A nanobody against the helical face of a DUF2513 protein

The surface this nanobody covered was mostly helical, with greasy side chains lying among lysines and arginines. It belonged to a DUF2513 domain-containing protein from Alphaproteobacteria. All structures and effects on binding described here were computed, and none was measured.

Target sequence: MKNDVELTKTILRKIRDRADTSPKELQIEGFDPELVARHVERLHDDGLIVGTRFRTYDSPADRVLVRDLTTDGHLFLNAIETGDVWARIKAALSPSEIGSISLRELGDIARELASKAIKKKMGLD

Starting nanobody: EVQLVESGGGLVQAGESLRLSCAASGSDLSGALWGWYRQPPGKQREGVAAILGDGLIEYAESVKGRFAISKANAKNTVYLQMNSLRPEDTAVYYCKVWHRERDYWGQGTQVTVSS

A model of the two together, with the target as the first chain:
């Protein structure tokens, strides 16, 4: 399954913006529910969200009742929201590389790029 | 609309500590980029420390290990703890926030470190 960083960002933002932590399945307007479920399962497996996994009979992916972001999830989202970090990741990695890198590895790259962007903006480099 | 007020400056001896505060009003700034800058006598304003959101902190090399930036979101306030102060840290210290494509500056607070 290809890693879609824009969908991942949308998912993480929606979880961050929730008013409560009630366990519920996430739906994203305009996206295939199966694609969203696959991304949510990967986010859960990579430790970016807090939730309860369950299996349905007719789905290739386990479903997750989402409660919240983990600390790593917040850090990842903050990093990819900084400046042009996503554009820099796309310039440095091919689509197949992006699809094969773990979300933890992408988070490490995003934090490094965000740090450089902050340093440049503040004149600290 | 956004107003920033620095406080905590003063005259201290080398080796002592000060804590600067920057209180903001006019908006919720919890996700904003906050920065401390300083302008030494006769020099250009330079960056000292920055904090973005809840997790990304950067320092100028000259202050790393001595200064610590932090914030209290409930008070809409950012702090600069300055330890092991040196005479070359003498400057007017300014708080800055970058929010919704605009920069907001405080008036500054004087820090003077005597040898």
């Amino acid at each position: 399954m290809k890693n879609d960083v824009e969908l991942t960002k949308t998912i993480l933002r929606k979880i961050r913006d929730r008013a409560d932590t009630s366990p519920k399945e996430l739906q994203i307007e305009g996206f295939d529910p199966e694609l969203v479920a696959r991304h949510v399962e990967r986010l859960h497996d990579d430790g970016l969200i807090v939730g309860t996994r369950f299996r349905t009979y007719d789905s290739p992916a386990d479903r997750v009742l989402v409660r919240d972001l983990t600390t790593d999830g917040h850090l990842f989202l903050n990093a990819i929201e900084t400046g042009d970090v996503w554009a820099r990741i796309k310039a440095a990695l091919s689509p197949s590389e992006i699809g094969s890198i773990s979300l933890r590895e992408l988070g490490d790259i995003a934090r490094e790029l965000a740090s450089k962007a902050i340093k440049k903006k503040m004149g600290l480099d | 609309e956004v107003q920033l007020v620095e406080s905590g400056g003063g005259l201290v001896q080398a080796g002592e500590s000060l804590r600067l505060s920057c209180a903001a009003s006019g908006s919720d700034l919890s996700g904003a980029l906050w920065g401390w800058y300083r302008q030494p006598p006769g020099k250009q304003r330079e960056g000292v420390a920055a904090i973005l959101g809840d997790g990304l902190i950067e320092y100028a090399e000259s202050v790393k290990g001595r200064f610590a930036i932090s914030k209290a979101n409930a008070k809409n306030t950012v702090y600069l703890q300055m330890n092991s102060l040196r005479p070359e840290d003498t400057a007017v210290y300014y708080c800055k926030v970058w929010h919704r494509e605009r920069d907001y500056w405080g008036q500054g607070t004087q820090v003077t470190v005597s040898s």

Residues are numbered sequentially along each chain, without an antibody scheme. At the start, the binder's L33 in CDR1 and L52 and L56 in CDR2 gathered around target I118. Binder Y37 and A50 rested against target M122, W98 in CDR3 met target K121, and E58 formed a salt bridge with target K119. Each trial made a few swaps in the reference, meaning the best design so far.

1. With G31->Y + G55->A + R100->G, predicted binding held steady. The new CDR1 tyrosine reached target T71 and H74, hydrogen bonding to T71 and, through the backbone, to target N78. A55 only grazed target R111, and position 100 still had no lasting partner. Binder L56 meanwhile let go of target I118, which may have offset the gain. The starting design remained the reference.

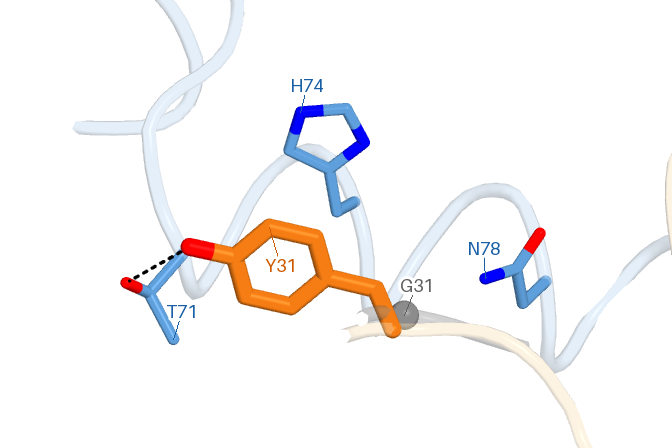
G31->Y near target T71, H74 and N78, with the old binder overlaid on the new pose, the old side chain gray, the new one orange and target residues blue. Each close-up shows one of several predicted models, with close polar atoms joined by dashes; the discussion ignores those that don't recur across predictions.

2. The L56->N + E58->Y + Y59->F variant was a weaker predicted binder. L56 had covered target A114 and I118, E58 had bonded to target S115 and K119, and Y59 had hardly participated. The variant could not be placed reliably, so the cost of removing a greasy contact and a charge pair was only an inference.

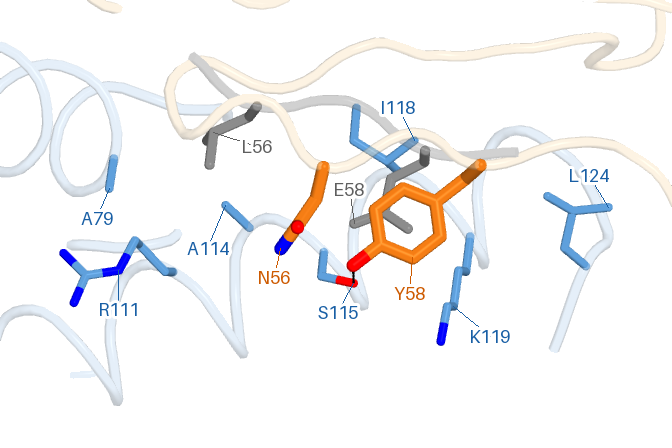
E58->Y and L56->N beside target A114, S115, I118 and K119.

3. After A50->V + W98->D, modelled binding deteriorated. A50 had sat against target M122 and W98 against target K121. No dependable pose emerged. Valine may have crowded the methionine, or aspartate may have been a poor substitute for a broad ring, even beside a lysine.

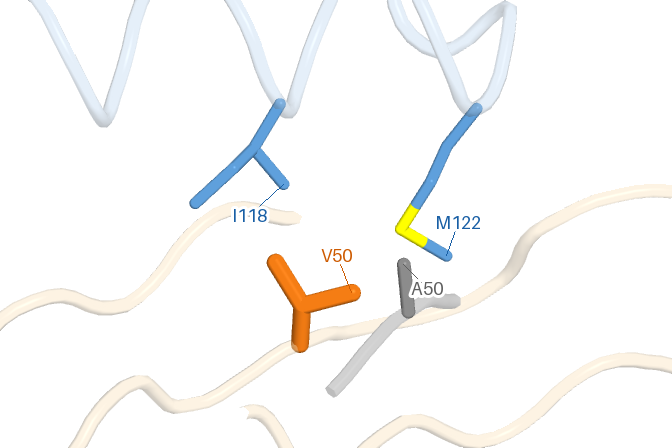
A50->V with target I118 and M122.

4. With L52->F + L56->F, binding was expected to decrease. Both CDR2 leucines had touched target I118, with L52 also on target T82 and L56 on target A114. Phenylalanine kept them hydrophobic, which suggested a problem of size or shape, although the variant's pose was too uncertain to show it.

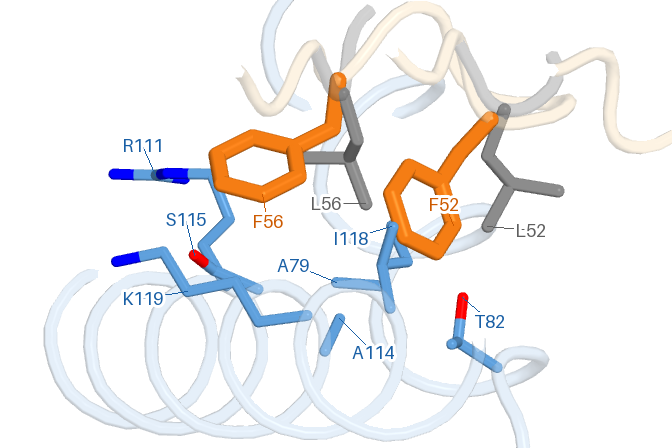
L52->F and L56->F overlaid on the earlier pose, near target T82, A114 and I118.

5. G35->R + L52->E + Y59->F was tried, and computed binding dropped. G35 had lain at the edge of target M122, Y59 at the edge of target L124, and L52 against target T82 and I118. Putting charges beside this greasy patch was plausibly costly, since buried charges must shed water, but there was no trustworthy pose to check.

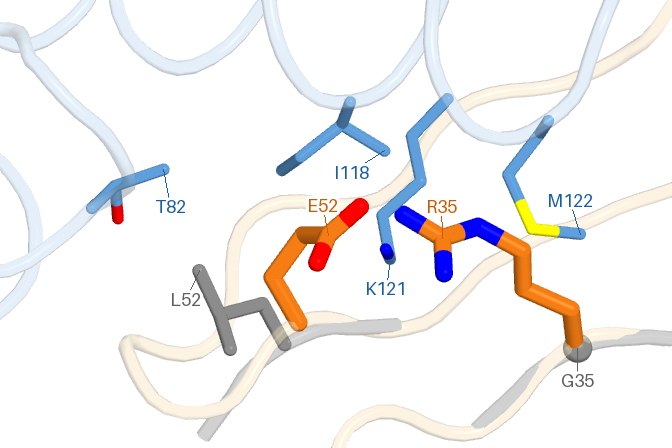
L52->E and G35->R overlaid on the earlier pose, with target T82, I118, K121 and M122.

6. As a variant of the reference, L33->Q + A50->L was predicted to bind more weakly. L33 had leaned on target I118 and K121, and A50 on target M122. With the new arrangement unresolved, either added polarity at 33 or added bulk at 50 could have been responsible.

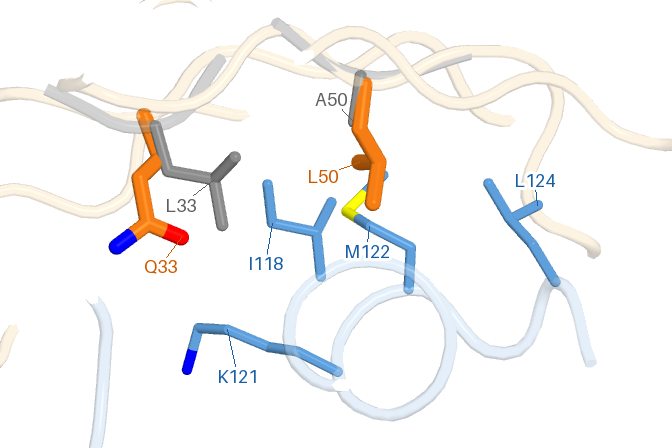
L33->Q and A50->L overlaid on the earlier pose, beside target I118, K121 and M122.

7. Predicted binding after G53->D + D54->P improved. G53 had lacked a steady partner, whereas D53 lay against target L75 and formed a salt bridge with target R111. P54 made no lasting contact but may have stiffened CDR2. Binder L56 moved from target I118 to R111 and S115, and binder E58 lost its salt bridge. Shifting the acid one place along the loop probably helped, though its effect was not separated from the proline's. Both swaps entered the reference.

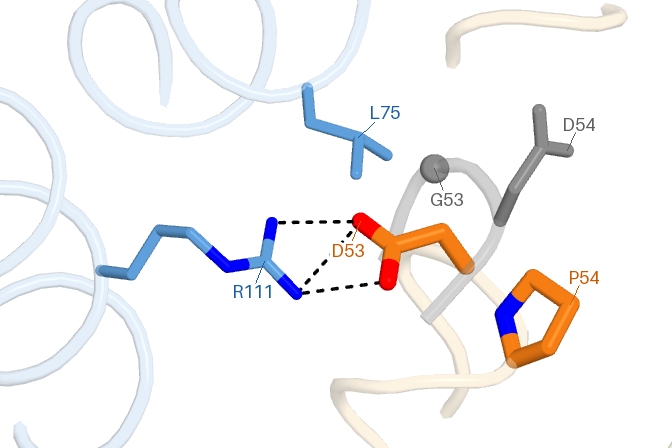
G53->D and D54->P with target L75 and R111, the old binder overlaid on the new pose.

8. With G31->Y + L33->K, binding was expected to increase. Where glycine had merely brushed target N78, Y31 spread over target T71, H74 and L75. K33 kept the leucine's contact with target I118, added A114 and hydrogen bonded to N78, as suits a long carbon chain with a polar tip. The pose shifted, bringing binder P54 onto target L75 and restoring the bridge from E58 to target K119. Y31 had brought no net gain in trial 1, so any benefit may have depended on its companions. Both swaps were carried forward.

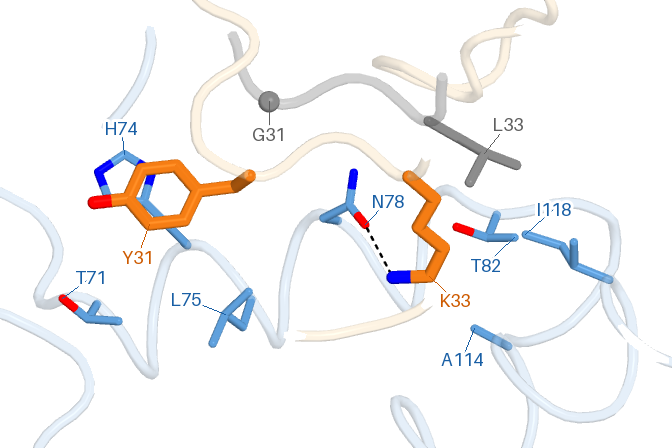
L33->K and G31->Y among target T71, H74, L75, N78, A114 and I118.

9. R100->K + D103->R was tried, and modelled binding dropped sharply. R100 had been pressed against the like charge of target R16, while D103 had skimmed target K121. The swaps kept one positive charge and added another near a positive surface. Repulsion was a reasonable suspect, though no reliable pose confirmed it.

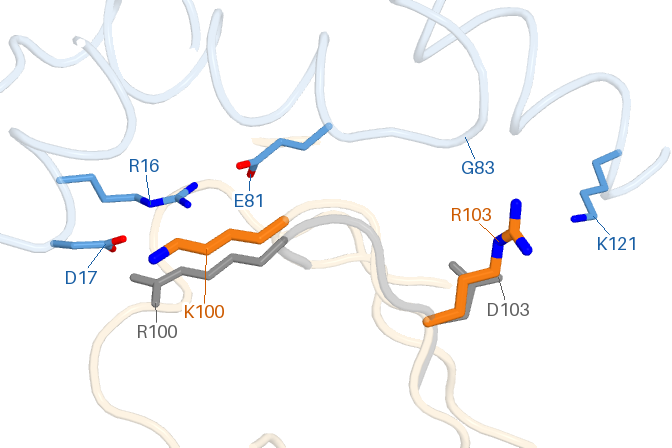
R100->K and D103->R overlaid on the earlier pose, near target R16, E81 and K121.

10. The K33->Y + R100->S + R102->V variant was a stronger predicted binder. Y33 gave up the hydrogen bond to target N78 but covered target T82 as well as A114 and I118. S100 replaced the like-charge encounter with target R16 with a hydrogen bond, and made a backbone hydrogen bond to target E81. Position 102 had no steady contact before or after. Binder E101 also escaped an unfavorable approach to target E81. Broader packing and less repulsion may both have contributed, and all three swaps joined the reference.

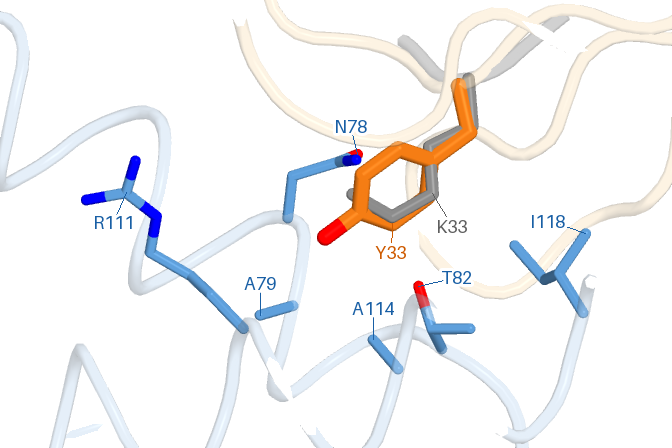
K33->Y with target N78, T82, A114 and I118.

11. After A32->S + W98->F, computed binding deteriorated. Position 32 stayed on the fringe of target N78. W98 had by now settled on target I118 and M122, but the smaller phenylalanine lay against target E81 and T82 instead. Binder Y33 lost target T82, and S100 lost its backbone bond to target E81. Uncovering the hydrophobic patch seemed the likelier cause.

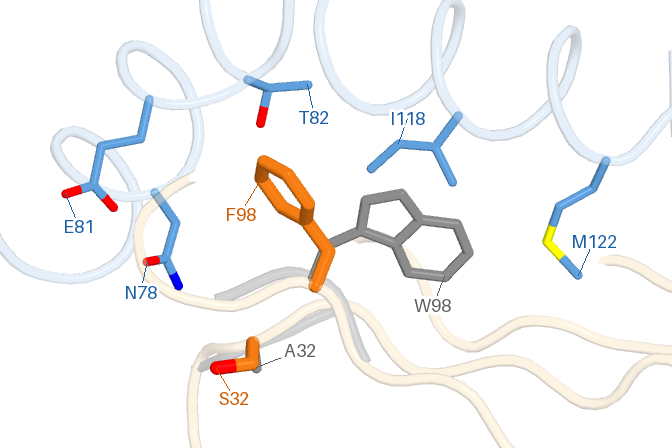
W98->F and A32->S among target N78, E81, T82, I118 and M122.

12. With W98->M + H99->Q, binding was expected to fall below the reference. M98 held target I118 but missed M122, and position 99 remained marginal. The backbone bond of binder S100 moved from target E81 to N78. Together with trial 11, this suggested that tryptophan's breadth let it span both hydrophobic residues.

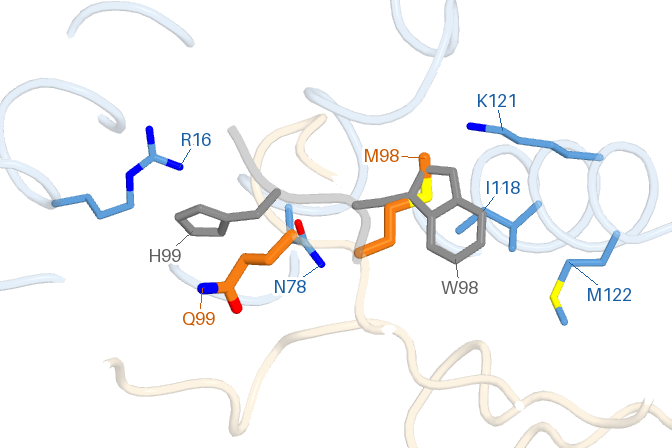
W98->M and H99->Q near target R16, N78, I118 and M122.

13. Y31->R + A32->P + E58->S was tried, and predicted binding fell steeply. R31 hydrogen bonded to target H74 but left T71 and L75 uncovered. S58 still touched target K119 and L124, without the salt bridge, and P32 remained peripheral. Binder L52, D53 and P54 each lost some packing too. The missing ring, the missing charge and a loop constrained by proline could all have played a part.

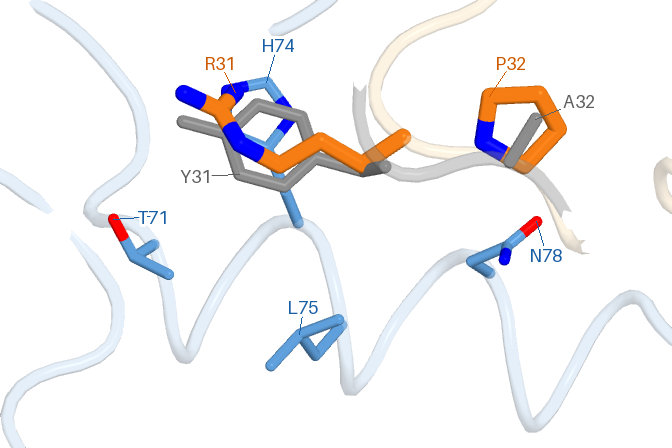
Y31->R and A32->P beside target T71, H74, L75 and N78.

14. As a variant of the reference, Y31->F + S100->N was modelled as a weaker binder. F31 covered target T71, H74 and L75 just as tyrosine had, and N100 kept serine's bonds to target R16 and E81. The contacts did not explain the decline.

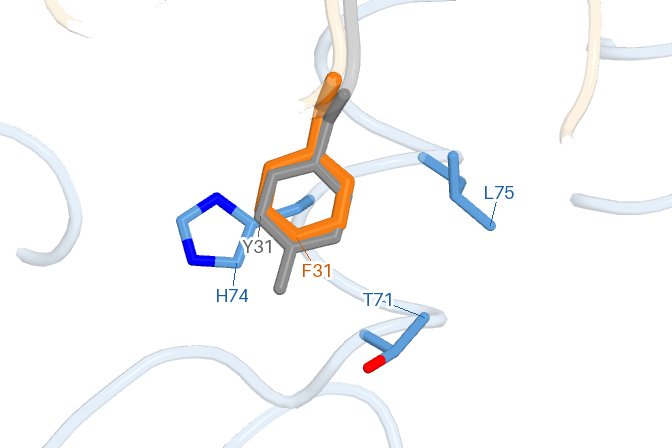
Y31->F with target T71, H74 and L75.

15. Predicted binding after S100->N + E101->Y worsened. Binder E101 had formed salt bridges with target K9 and R13. Tyrosine hydrogen bonded to K9 and made a backbone link to target E81, but offered no charge. N100 bonded to target R13 in place of R16 and E81. Losing the salt bridges probably hurt, although the asparagine had also featured in the previous decline.

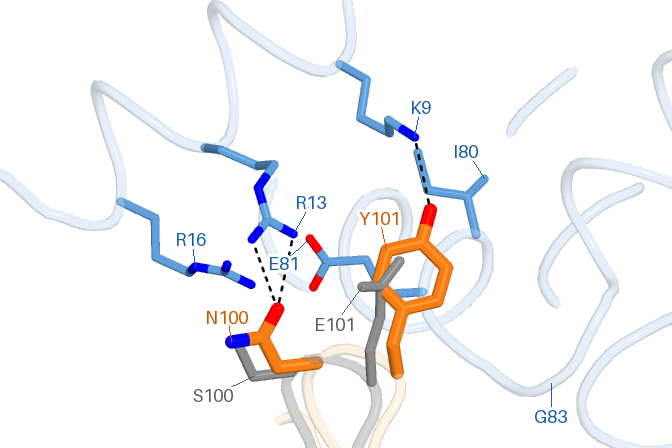
E101->Y and S100->N near target K9, R13, R16 and E81.

16. With Y59->L + E101->N, binding was expected to decrease. Position 59 scarcely reached target L124 with either side chain. N101 stayed against target E81 but lost the bridges to K9 and R13, and the backbone bond of binder S100 switched to target N78. This again pointed to the value of an acid at 101.

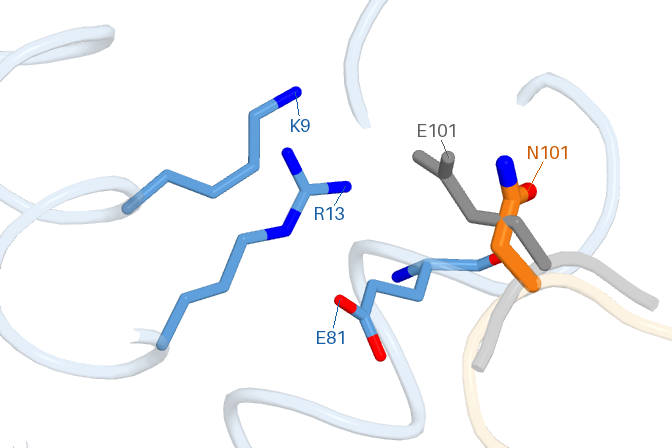
E101->N beside target K9, R13 and E81.

17. A50->T + S100->K was tried, and computed binding dropped by a large margin. T50 kept target M122 and added L124. K100 gained a salt bridge with target D17, but gave up serine's hydrogen bonds and put a positive charge back beside target R16. Binder E101 drew near the like charge of target E81, and CDR2 lost packing on target L75, R111 and K119. These costs apparently outweighed the new contacts.

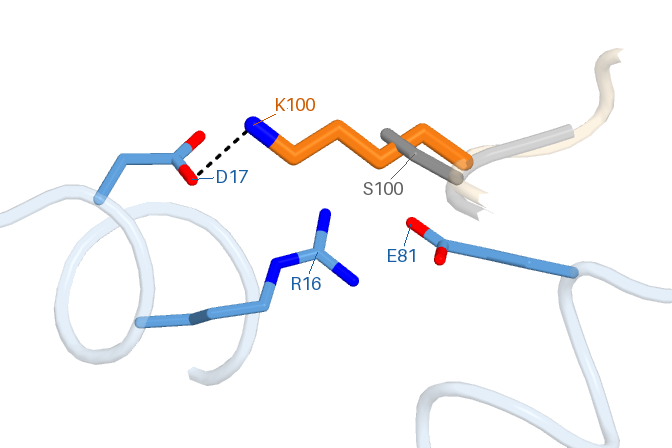
S100->K with target R16, D17 and E81.

The best design overall was the reference from trial 10, which was predicted to bind far better than the start and had a confidently modelled interface. It carried G31->Y + L33->Y + G53->D + D54->P + R100->S + R102->V.

Final nanobody: EVQLVESGGGLVQAGESLRLSCAASGSDLSYAYWGWYRQPPGKQREGVAAILDPGLIEYAESVKGRFAISKANAKNTVYLQMNSLRPEDTAVYYCKVWHSEVDYWGQGTQVTVSS

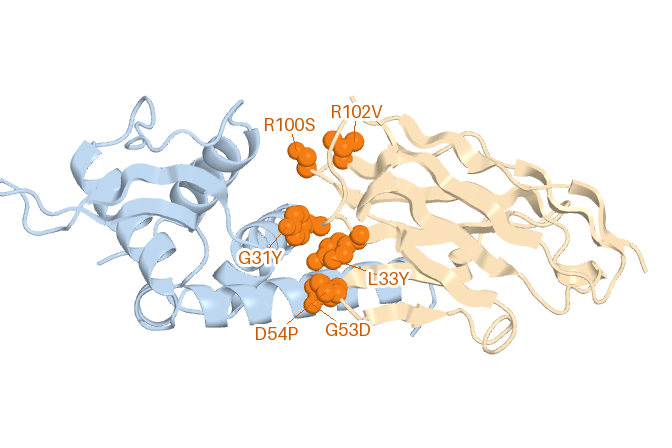
The whole final complex, with the target pale blue, the binder pale orange and side chains that differ from the start shown as orange spheres.

The predictions favored a binder that covered the target's hydrophobic patch and answered the positive charges around it. Over target A114, I118 and M122, that meant aromatic Y33, Y37 and W98, leucine at 52 and a small alanine at 50, with binder G47 bonding backbone to backbone with target M122. Tyrosine at 31 extended the cover to target T71, H74 and L75, joined on L75 by proline at 54. Around the rim, the favored side chains were acids: D53 for target R111, E58 for target K119, and E101 for target K9 and R13. A small, neutral serine at 100 suited target R16.

The predictions went against variants that enlarged position 50, shrank W98, replaced L52 with a ring or an acid, removed the charge at 58 or 101, or put lysine at 100. Even conservative swaps at 31 and 100 lost ground together. Because every swap was tested alongside others, these preferences are firmer as a pattern than as a verdict on any single residue.